The target is a DUF6265 family protein from Robiginitalea.

Target sequence: MSKITLLPVLLILACTPTQKHNATPEKTTSTAVSETYFDWLVGRWERVGEELGKATYEFWEKAGDSEYTGFGFTLQDQDTIWQENMRLKRTGAAWALHVQAPEDPEPVVFFMTEFGPTGFTCENPELEFPKKIQYWKEEAGLHAAVSNTDMQISFAFRSEKSRNTEN

Starting minibinder: DDDEELEEEIRRELRRFFFFLRAALPPINQIAKDDDEDADEQMRKIMKQMARMFKKLLKLLRKLRKRQ

Co-folded model of the target and the binder:
């Protein structure tokens, strides 16, 4: 004899005031709150998975209410073999990521097209690669990706900290 | 003058090529250790992108040579 398994299904639909409509809990000023919105980016980050003898870092600081500055560099056997300056800043209503290597006369600019509490996307469709740069934060680390429509290269970082200061 | 603008464009594309190469080096090293379809496909995409950037450089160099 079959069980009475059918009975539980009927109760689920009747119990709740499901008047959640397409309620509009959306704030009307969400884009105006940007002074601390990207504070999760701030820190000293070390890339995971580098080759033996190489270390890559990104150091991010808050430079003002509407500006963060980043410095990325790679060491190989104690020598700096690569470096670049980054700046995430607001101009008017728009945010943009500025990326400049030492030999560049001017930065390459990627305009922010998407953001949330722990991530953002910046784009420059005029470039062949990358057309898109993304940063996001997860529980233990910072992540970044560079991409175009055909491919993506991703990076993971962990917080740099003194190992000798545990406890 | 117009040659200088073209030379600057060539230098800019060279810097972008080296940026791509440096970004792709870790995944290339990882792909050399893996033996699956996803690794092979990523390698093809990396090589295809390098070829496109190199092709653009060749076009710019040919333009510069024709002006001289």
């Amino acid at each position: 004899m079959s069980k009475i398994t059918l009975l539980p299904v009927l109760l689920i639909l009747a119990c709740t005031p499901t008047q959640k409509h397409n309620a509009t809990p959306e704030k009307t000023t969400s884009t105006a709150v940007s002074e601390t919105y990207f504070d999760w980016l701030v820190g000293r980050w070390e890339r995971v998975g580098e080759e033996l003898g190489k270390a890559t870092y990104e150091f991010w600081e808050k430079a003002g209410d509407s500006e963060y500055t980043g410095f990325g560099f790679t060491l190989q056997d104690q020598d700096t073999i690569w470096q670049e300056n980054m700046r995430l800043k607001r101009t008017g209503a728009a945010w943009a990521l500025h990326v400049q290597a030492p030999e560049d006369p001017e930065p390459v600019v990627f305009f922010m097209t998407e953001f949330g509490p722990t991530g953002f996307t910046c784009e420059n469709p005029e470039l062949e690669f990358p057309k898109k740069i993304q940063y996001w934060k997860e529980e233990a680390g910072l992540h970044a990706a560079v991409s175009n429509t055909d491919m993506q290269i991703s990076f993971a970082f962990r917080s740099e900290k003194s190992r000798n200061t545990e406890n | 003058d117009d040659d200088e603008e073209l030379e600057e464009e060539i230098r800019r594309e060279l810097r972008r090529f080296f940026f791509f190469l440096r970004a792709a080096l870790p995944p290339i090293n990882q792909i050399a250790k893996d033996d699956d379809e996803d690794a092979d496909e990523q390698m093809r995409k990396i090589m295809k992108q390098m070829a496109r950037m190199f092709k653009k450089l060749l076009k710019l160099l040919r333009k510069l040579r024709k002006r001289q």

Every structure and effect here is computed, not measured, with outcomes drawn from comparing predicted interfaces.

## Round 1: Positions 1, 22 and 25

What happens when the binder takes D to S at position 1, R to H at 22 and L to S at 25? D1 has no steady partner, R22 rests against target W82, and L25 grazes target K54.

Prediction: The set is beneficial and becomes the reference. H22 keeps W82 and hydrogen-bonds to target T74, S25 hydrogen-bonds to K54, and S1 stays free. Binder F19 also gains target W82 and F129. The new polar contacts may help, though no edit is tested alone.

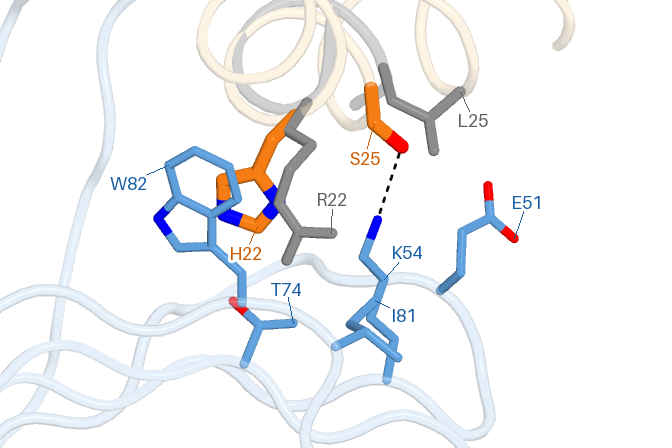
R to H at 22 and L to S at 25 near target K54, T74 and W82, with old side chains gray, new ones orange and target residues blue. These views use one predicted model apiece and draw its polar contacts as dashes; the discussion ignores those that don't recur across predictions.

## Round 2: Position 49

How does Q to Y at position 49 fare? This second-helix glutamine hydrogen-bonds to target E128 and N148 and lies against F129 and M151.

Prediction: The edit is strongly deleterious, leaving no reliable binding arrangement. A rigid ring probably cannot reproduce the amide's fit.

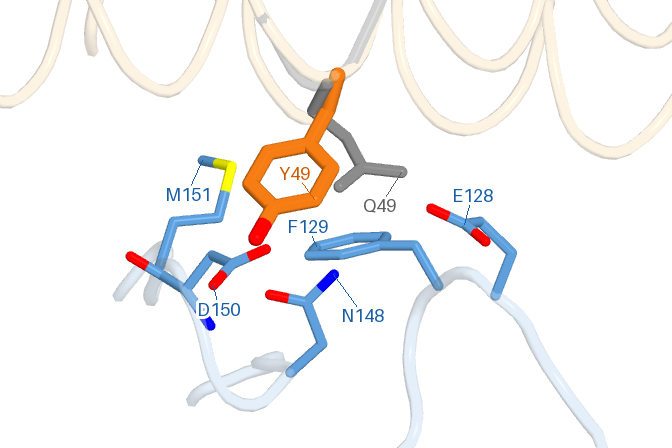
Q to Y at 49, overlaid on the reference pose, near target E128, F129, N148 and M151.

## Round 3: Positions 19, 29, 34 and 42

What about F to R at position 19, N to R at 29, D to E at 34 and Q to K at 42? F19 contacts target W82, F129 and P130, N29 hydrogen-bonds to target E51, and Q42 to the target's Q152 backbone. D34 is free.

Prediction: Together they are deleterious. The binder moves, R19 meets target L7 and W82, and R29 forms a salt bridge with E51, while the hydrogen bonds from positions 25 and 42 vanish. Putting charge into an aromatic patch is a plausible cost.

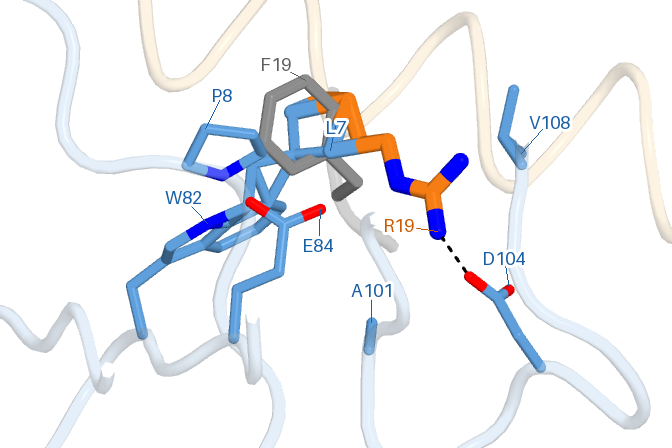
F to R at 19 near target L7, W82 and E84.

## Round 4: Positions 16, 20, 33 and 52

Can the binder take R to K at position 16, F to M at 20, K to R at 33 and R to E at 52? R16 brushes target L127, F20 sits against target F129 and M151, and K33 is unpaired. R52 forms salt bridges with target E128 and D150.

Prediction: The combination is strongly deleterious, with no dependable pose. Charge repulsion at 52 and the missing ring at 20 are both suspects.

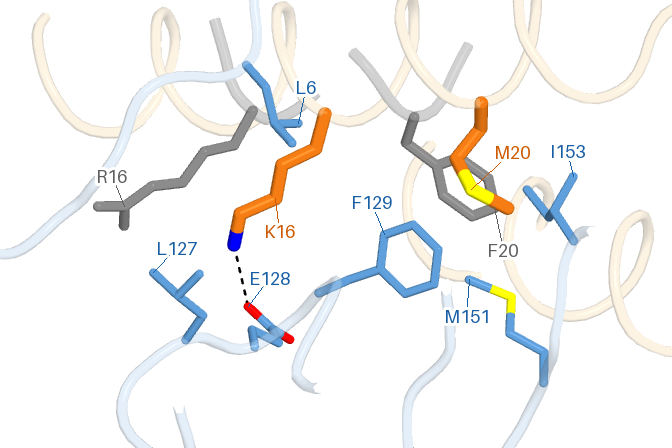
F to M at 20 and R to K at 16 near target L127, F129 and M151.

## Round 5: Positions 42, 45 and 53

What follows from Q to S at position 42, K to G at 45 and M to R at 53? On the target, Q42 bonds to the Q152 backbone, K45 leans on M151, and M53 skims E128.

Prediction: The effect is strongly deleterious, and the binder cannot be placed confidently. Glycine removes a side chain and may loosen the helix, but any of these edits could contribute.

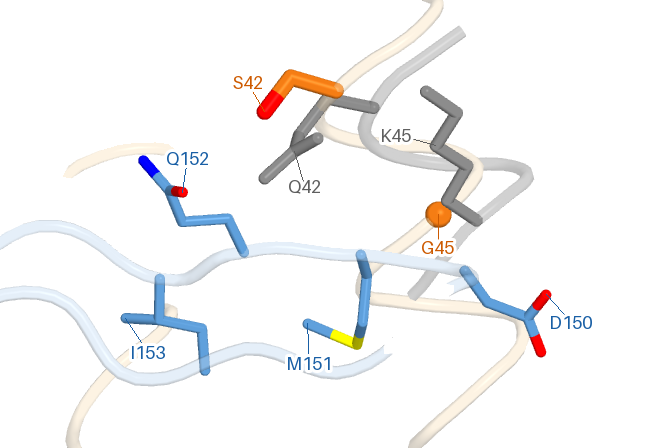
K to G at 45 and Q to S at 42 near target M151 and Q152.

## Round 6: Position 30

Does Q to K at position 30 matter? This first-helix glutamine has no lasting target contact.

Prediction: It is neutral. The lysine finds no partner either, which likely explains the indifference, although binder R15 loses touch with target E103.

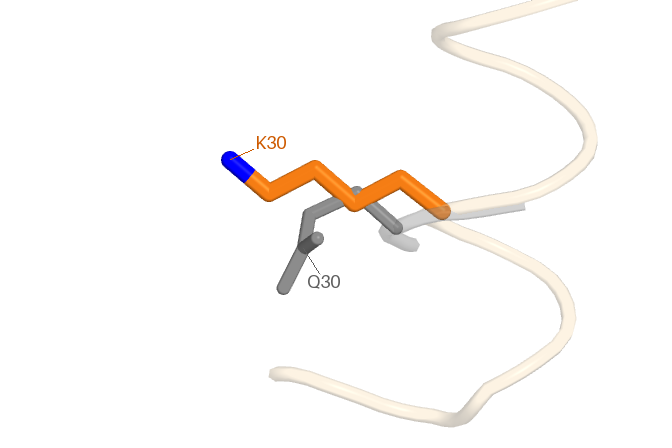
Q to K at 30, with no target residue close enough to draw.

## Round 7: Position 23

What does A to L at position 23 do? The alanine only just reaches target I153 and F155.

Prediction: This edit is neutral too. L23 settles against F155, but binder F19 loses target F129, so the changes may cancel.

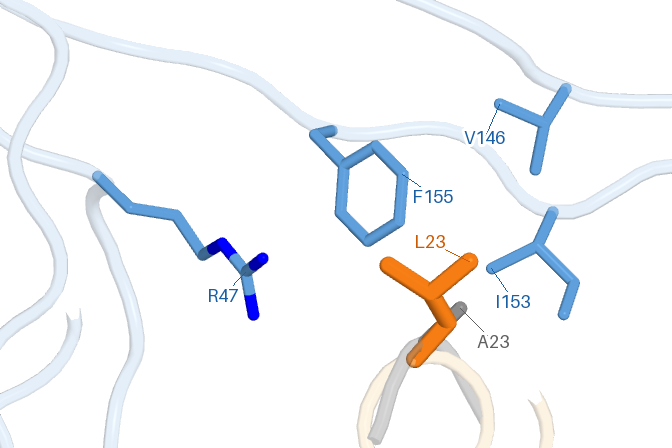
A to L at 23 near target I153 and F155.

## Round 8: Position 19

How about F to L at position 19? The ring nestles among target W82, F129 and P130.

Prediction: The swap is deleterious. Leucine manages only a glancing contact with target E84. Hydrophobicity alone seems insufficient here without the ring's reach and flat face.

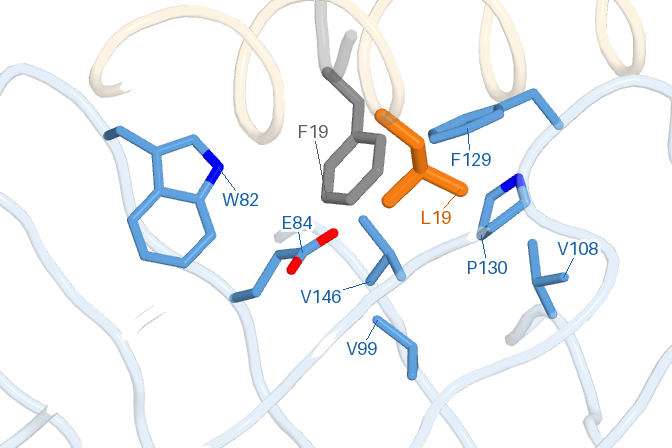
F to L at 19 near target W82, E84, F129 and P130.

## Round 9: Positions 22, 23 and 52

What comes of H to I at position 22, A to R at 23 and R to H at 52? On the target, H22 engages T74 and W82, A23 grazes I153 and F155, and R52 pairs with E128 and D150.

Prediction: The trio is strongly deleterious, yielding no trustworthy complex. Isoleucine cannot hydrogen-bond through its side chain, arginine brings charge to a hydrophobic spot, and histidine is short and mostly uncharged. Their shares cannot be separated.

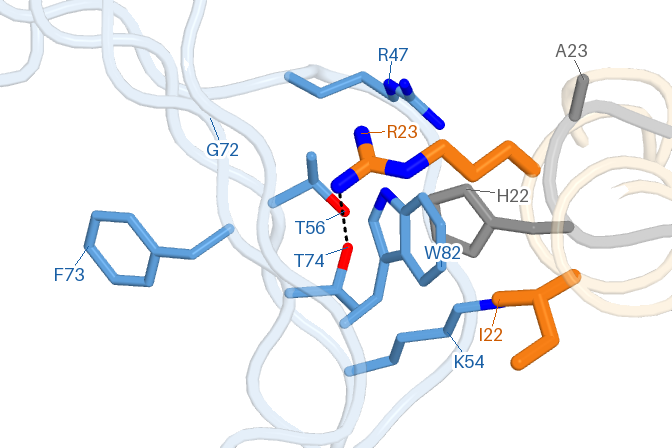
A to R at 23 and H to I at 22 near target R47, T74 and W82.

## Round 10: Position 52

What if the only edit is R to Y at position 52? The arginine bridges the target acids E128 and D150.

Prediction: The edit is deleterious. Tyrosine lies against E128 without a salt bridge, and the binder shifts, gaining contacts with target V146 and F155 but losing others, including the hydrogen bond to E51. Charge pairing appears to help position this reference.

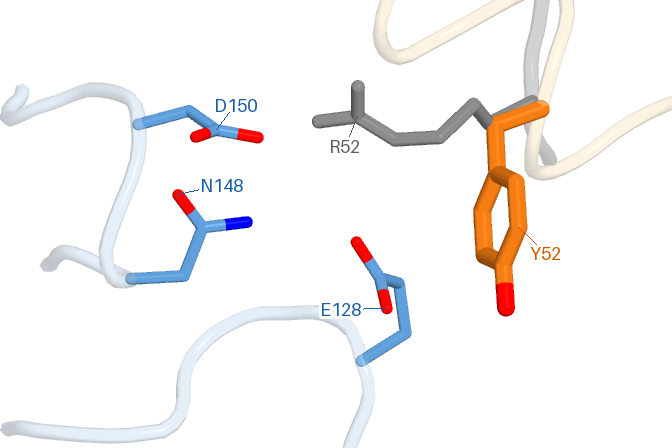
R to Y at 52 near target E128, N148 and D150.

## Round 11: Position 49

How does Q to N at position 49 compare? The glutamine touches target E128, F129, N148 and M151.

Prediction: Shortening it is deleterious. N49 keeps N148 and M151 but loses E128 and F129, and the repositioned binder drops its hydrogen bonds to target E51 and Q152. Alongside round 2, this suggests that both length and chemistry matter.

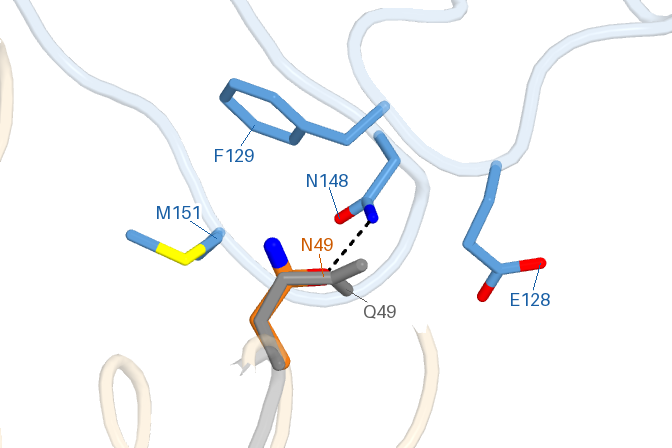
Q to N at 49 near target E128, F129, N148 and M151.

## Round 12: Position 26

What is the effect of P to D at position 26? This first-helix proline makes faint contact with target R47.

Prediction: The edit is beneficial and joins the reference. D26 forms salt bridges with target R47 and K54, apparently outweighing the like charge of nearby target E50. Removing a helical proline may also help.

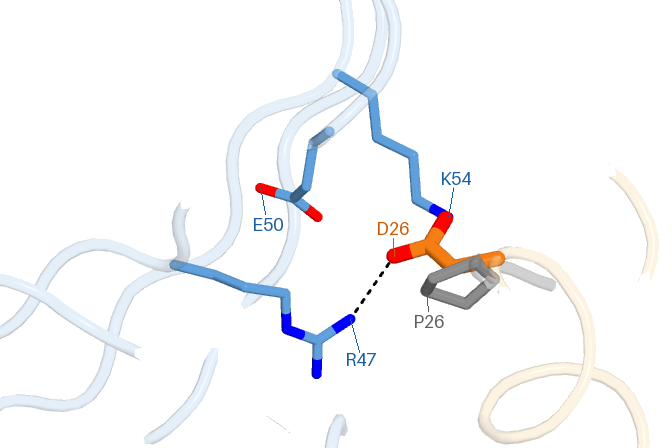
P to D at 26 near target R47, E50 and K54.

## Round 13: Positions 16, 18, 29 and 53

What about R to D at position 16, F to A at 18, N to R at 29 and M to F at 53? R16 rests on target L127, F18 has no steady partner, N29 hydrogen-bonds to target E51, and M53 brushes target E128.

Prediction: The group is beneficial and is carried forward. F53 lies against target E128 and F129 and A18 meets target W82, while D16 and R29 make only light contact. Binder R11 takes over R15's salt bridge to target D104, and binder Q42 loses its hydrogen bond. Extra packing could explain the gain, but no edit is isolated.

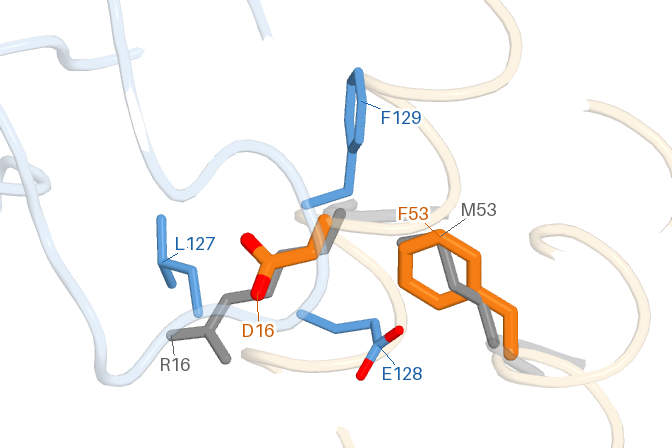
M to F at 53 and R to D at 16 near target L127, E128 and F129.

## Round 14: Positions 11, 19 and 68

How do R to E at position 11, F to R at 19 and Q to L at 68 fare? On the target, R11 engages D104 and P105, and F19 contacts W82, F129, P130 and V146. The terminal Q68 is free.

Prediction: They are deleterious. The binder shifts, E11 has no partner, and R19 turns to target L11 and D104. Losing the ring likely matters, as in round 8, and the charge reversal may add to the cost.

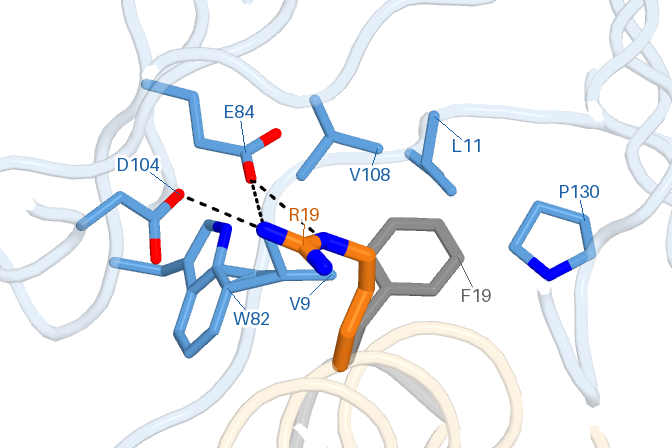
F to R at 19 near target L11, W82 and D104.

## Round 15: Positions 27, 45 and 52

What happens with P to G at position 27, K to I at 45 and R to Y at 52? On the target, P27 skims I153, K45 leans on M151, and R52 pairs with E128 and D150.

Prediction: The net effect is neutral, and the reference stands. Y52 again gives up the salt bridges, but I45 contacts target L6, D150 and M151, binder D26 reaches target F155, and binder K33 bonds to the target's G49 backbone. These gains may offset the cost seen in round 10.

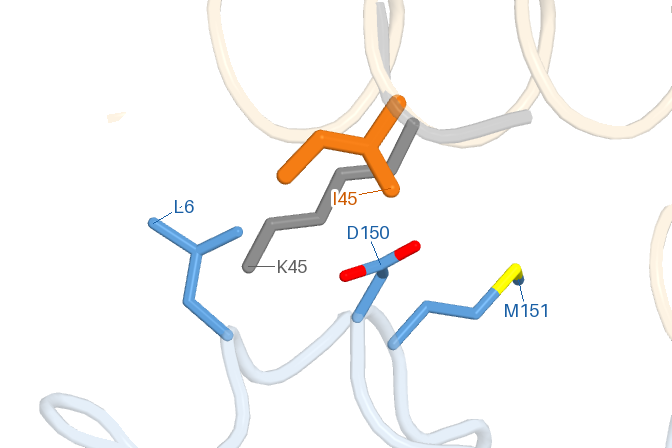
K to I at 45 near target L6, D150 and M151.

## Round 16: Positions 15, 20, 26 and 52

What results from R to S at position 15, F to I at 20, D to G at 26 and R to E at 52? On the target, R15 touches D104 and V108, F20 touches F129 and M151, D26 pairs with K54, and R52 with E128 and D150.

Prediction: The set is strongly deleterious, with no credible placement. As in round 4, the ring at 20 goes and an acid faces acids at 52, though the other edits may also hurt.

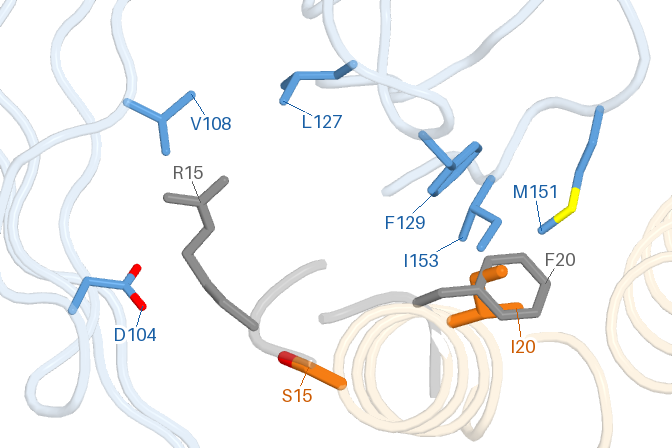
F to I at 20 and R to S at 15 near target D104, V108, F129 and M151.

## What the target wants

The best design carries the edits of rounds 1, 12 and 13. Its modelled interface is confident and ranks far above the starting one.

Final sequence: SDDEELEEEIRRELRDFAFFLHAASDPIRQIAKDDDEDADEQMRKIMKQMARFFKKLLKLLRKLRKRQ

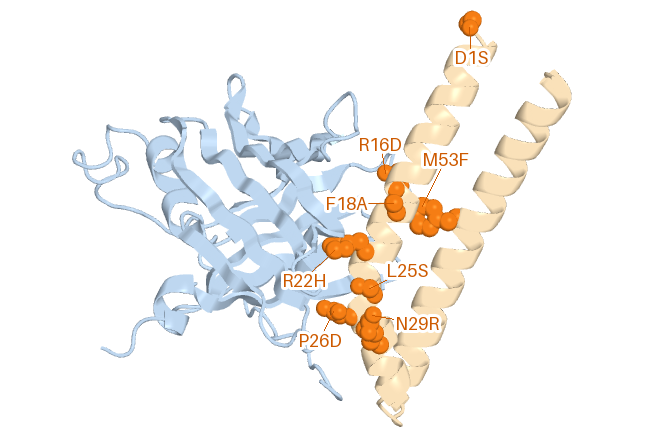
The final complex, with the target pale blue, the binder pale orange and side chains that differ from the start as orange spheres.

The predictions favor an aromatic core, with binder F19 against target W82, F129, P130 and V146. Binder F20 and F53 also cover target F129, though neither is tested alone. Position 49 favors glutamine, whose amide reaches target E128 and N148.

Around that core, they favor matching charges: an acid at binder position 26 facing target K54, and arginine at 52 facing target E128 and D150, although other contacts may compensate for losing it. With less direct evidence, binder H22 suits target T74 and W82, binder S25 suits target K54, and binder R11 suits target D104.

The predictions argue against leucine or arginine at 19, tyrosine or asparagine at 49, and probably an acid at 52.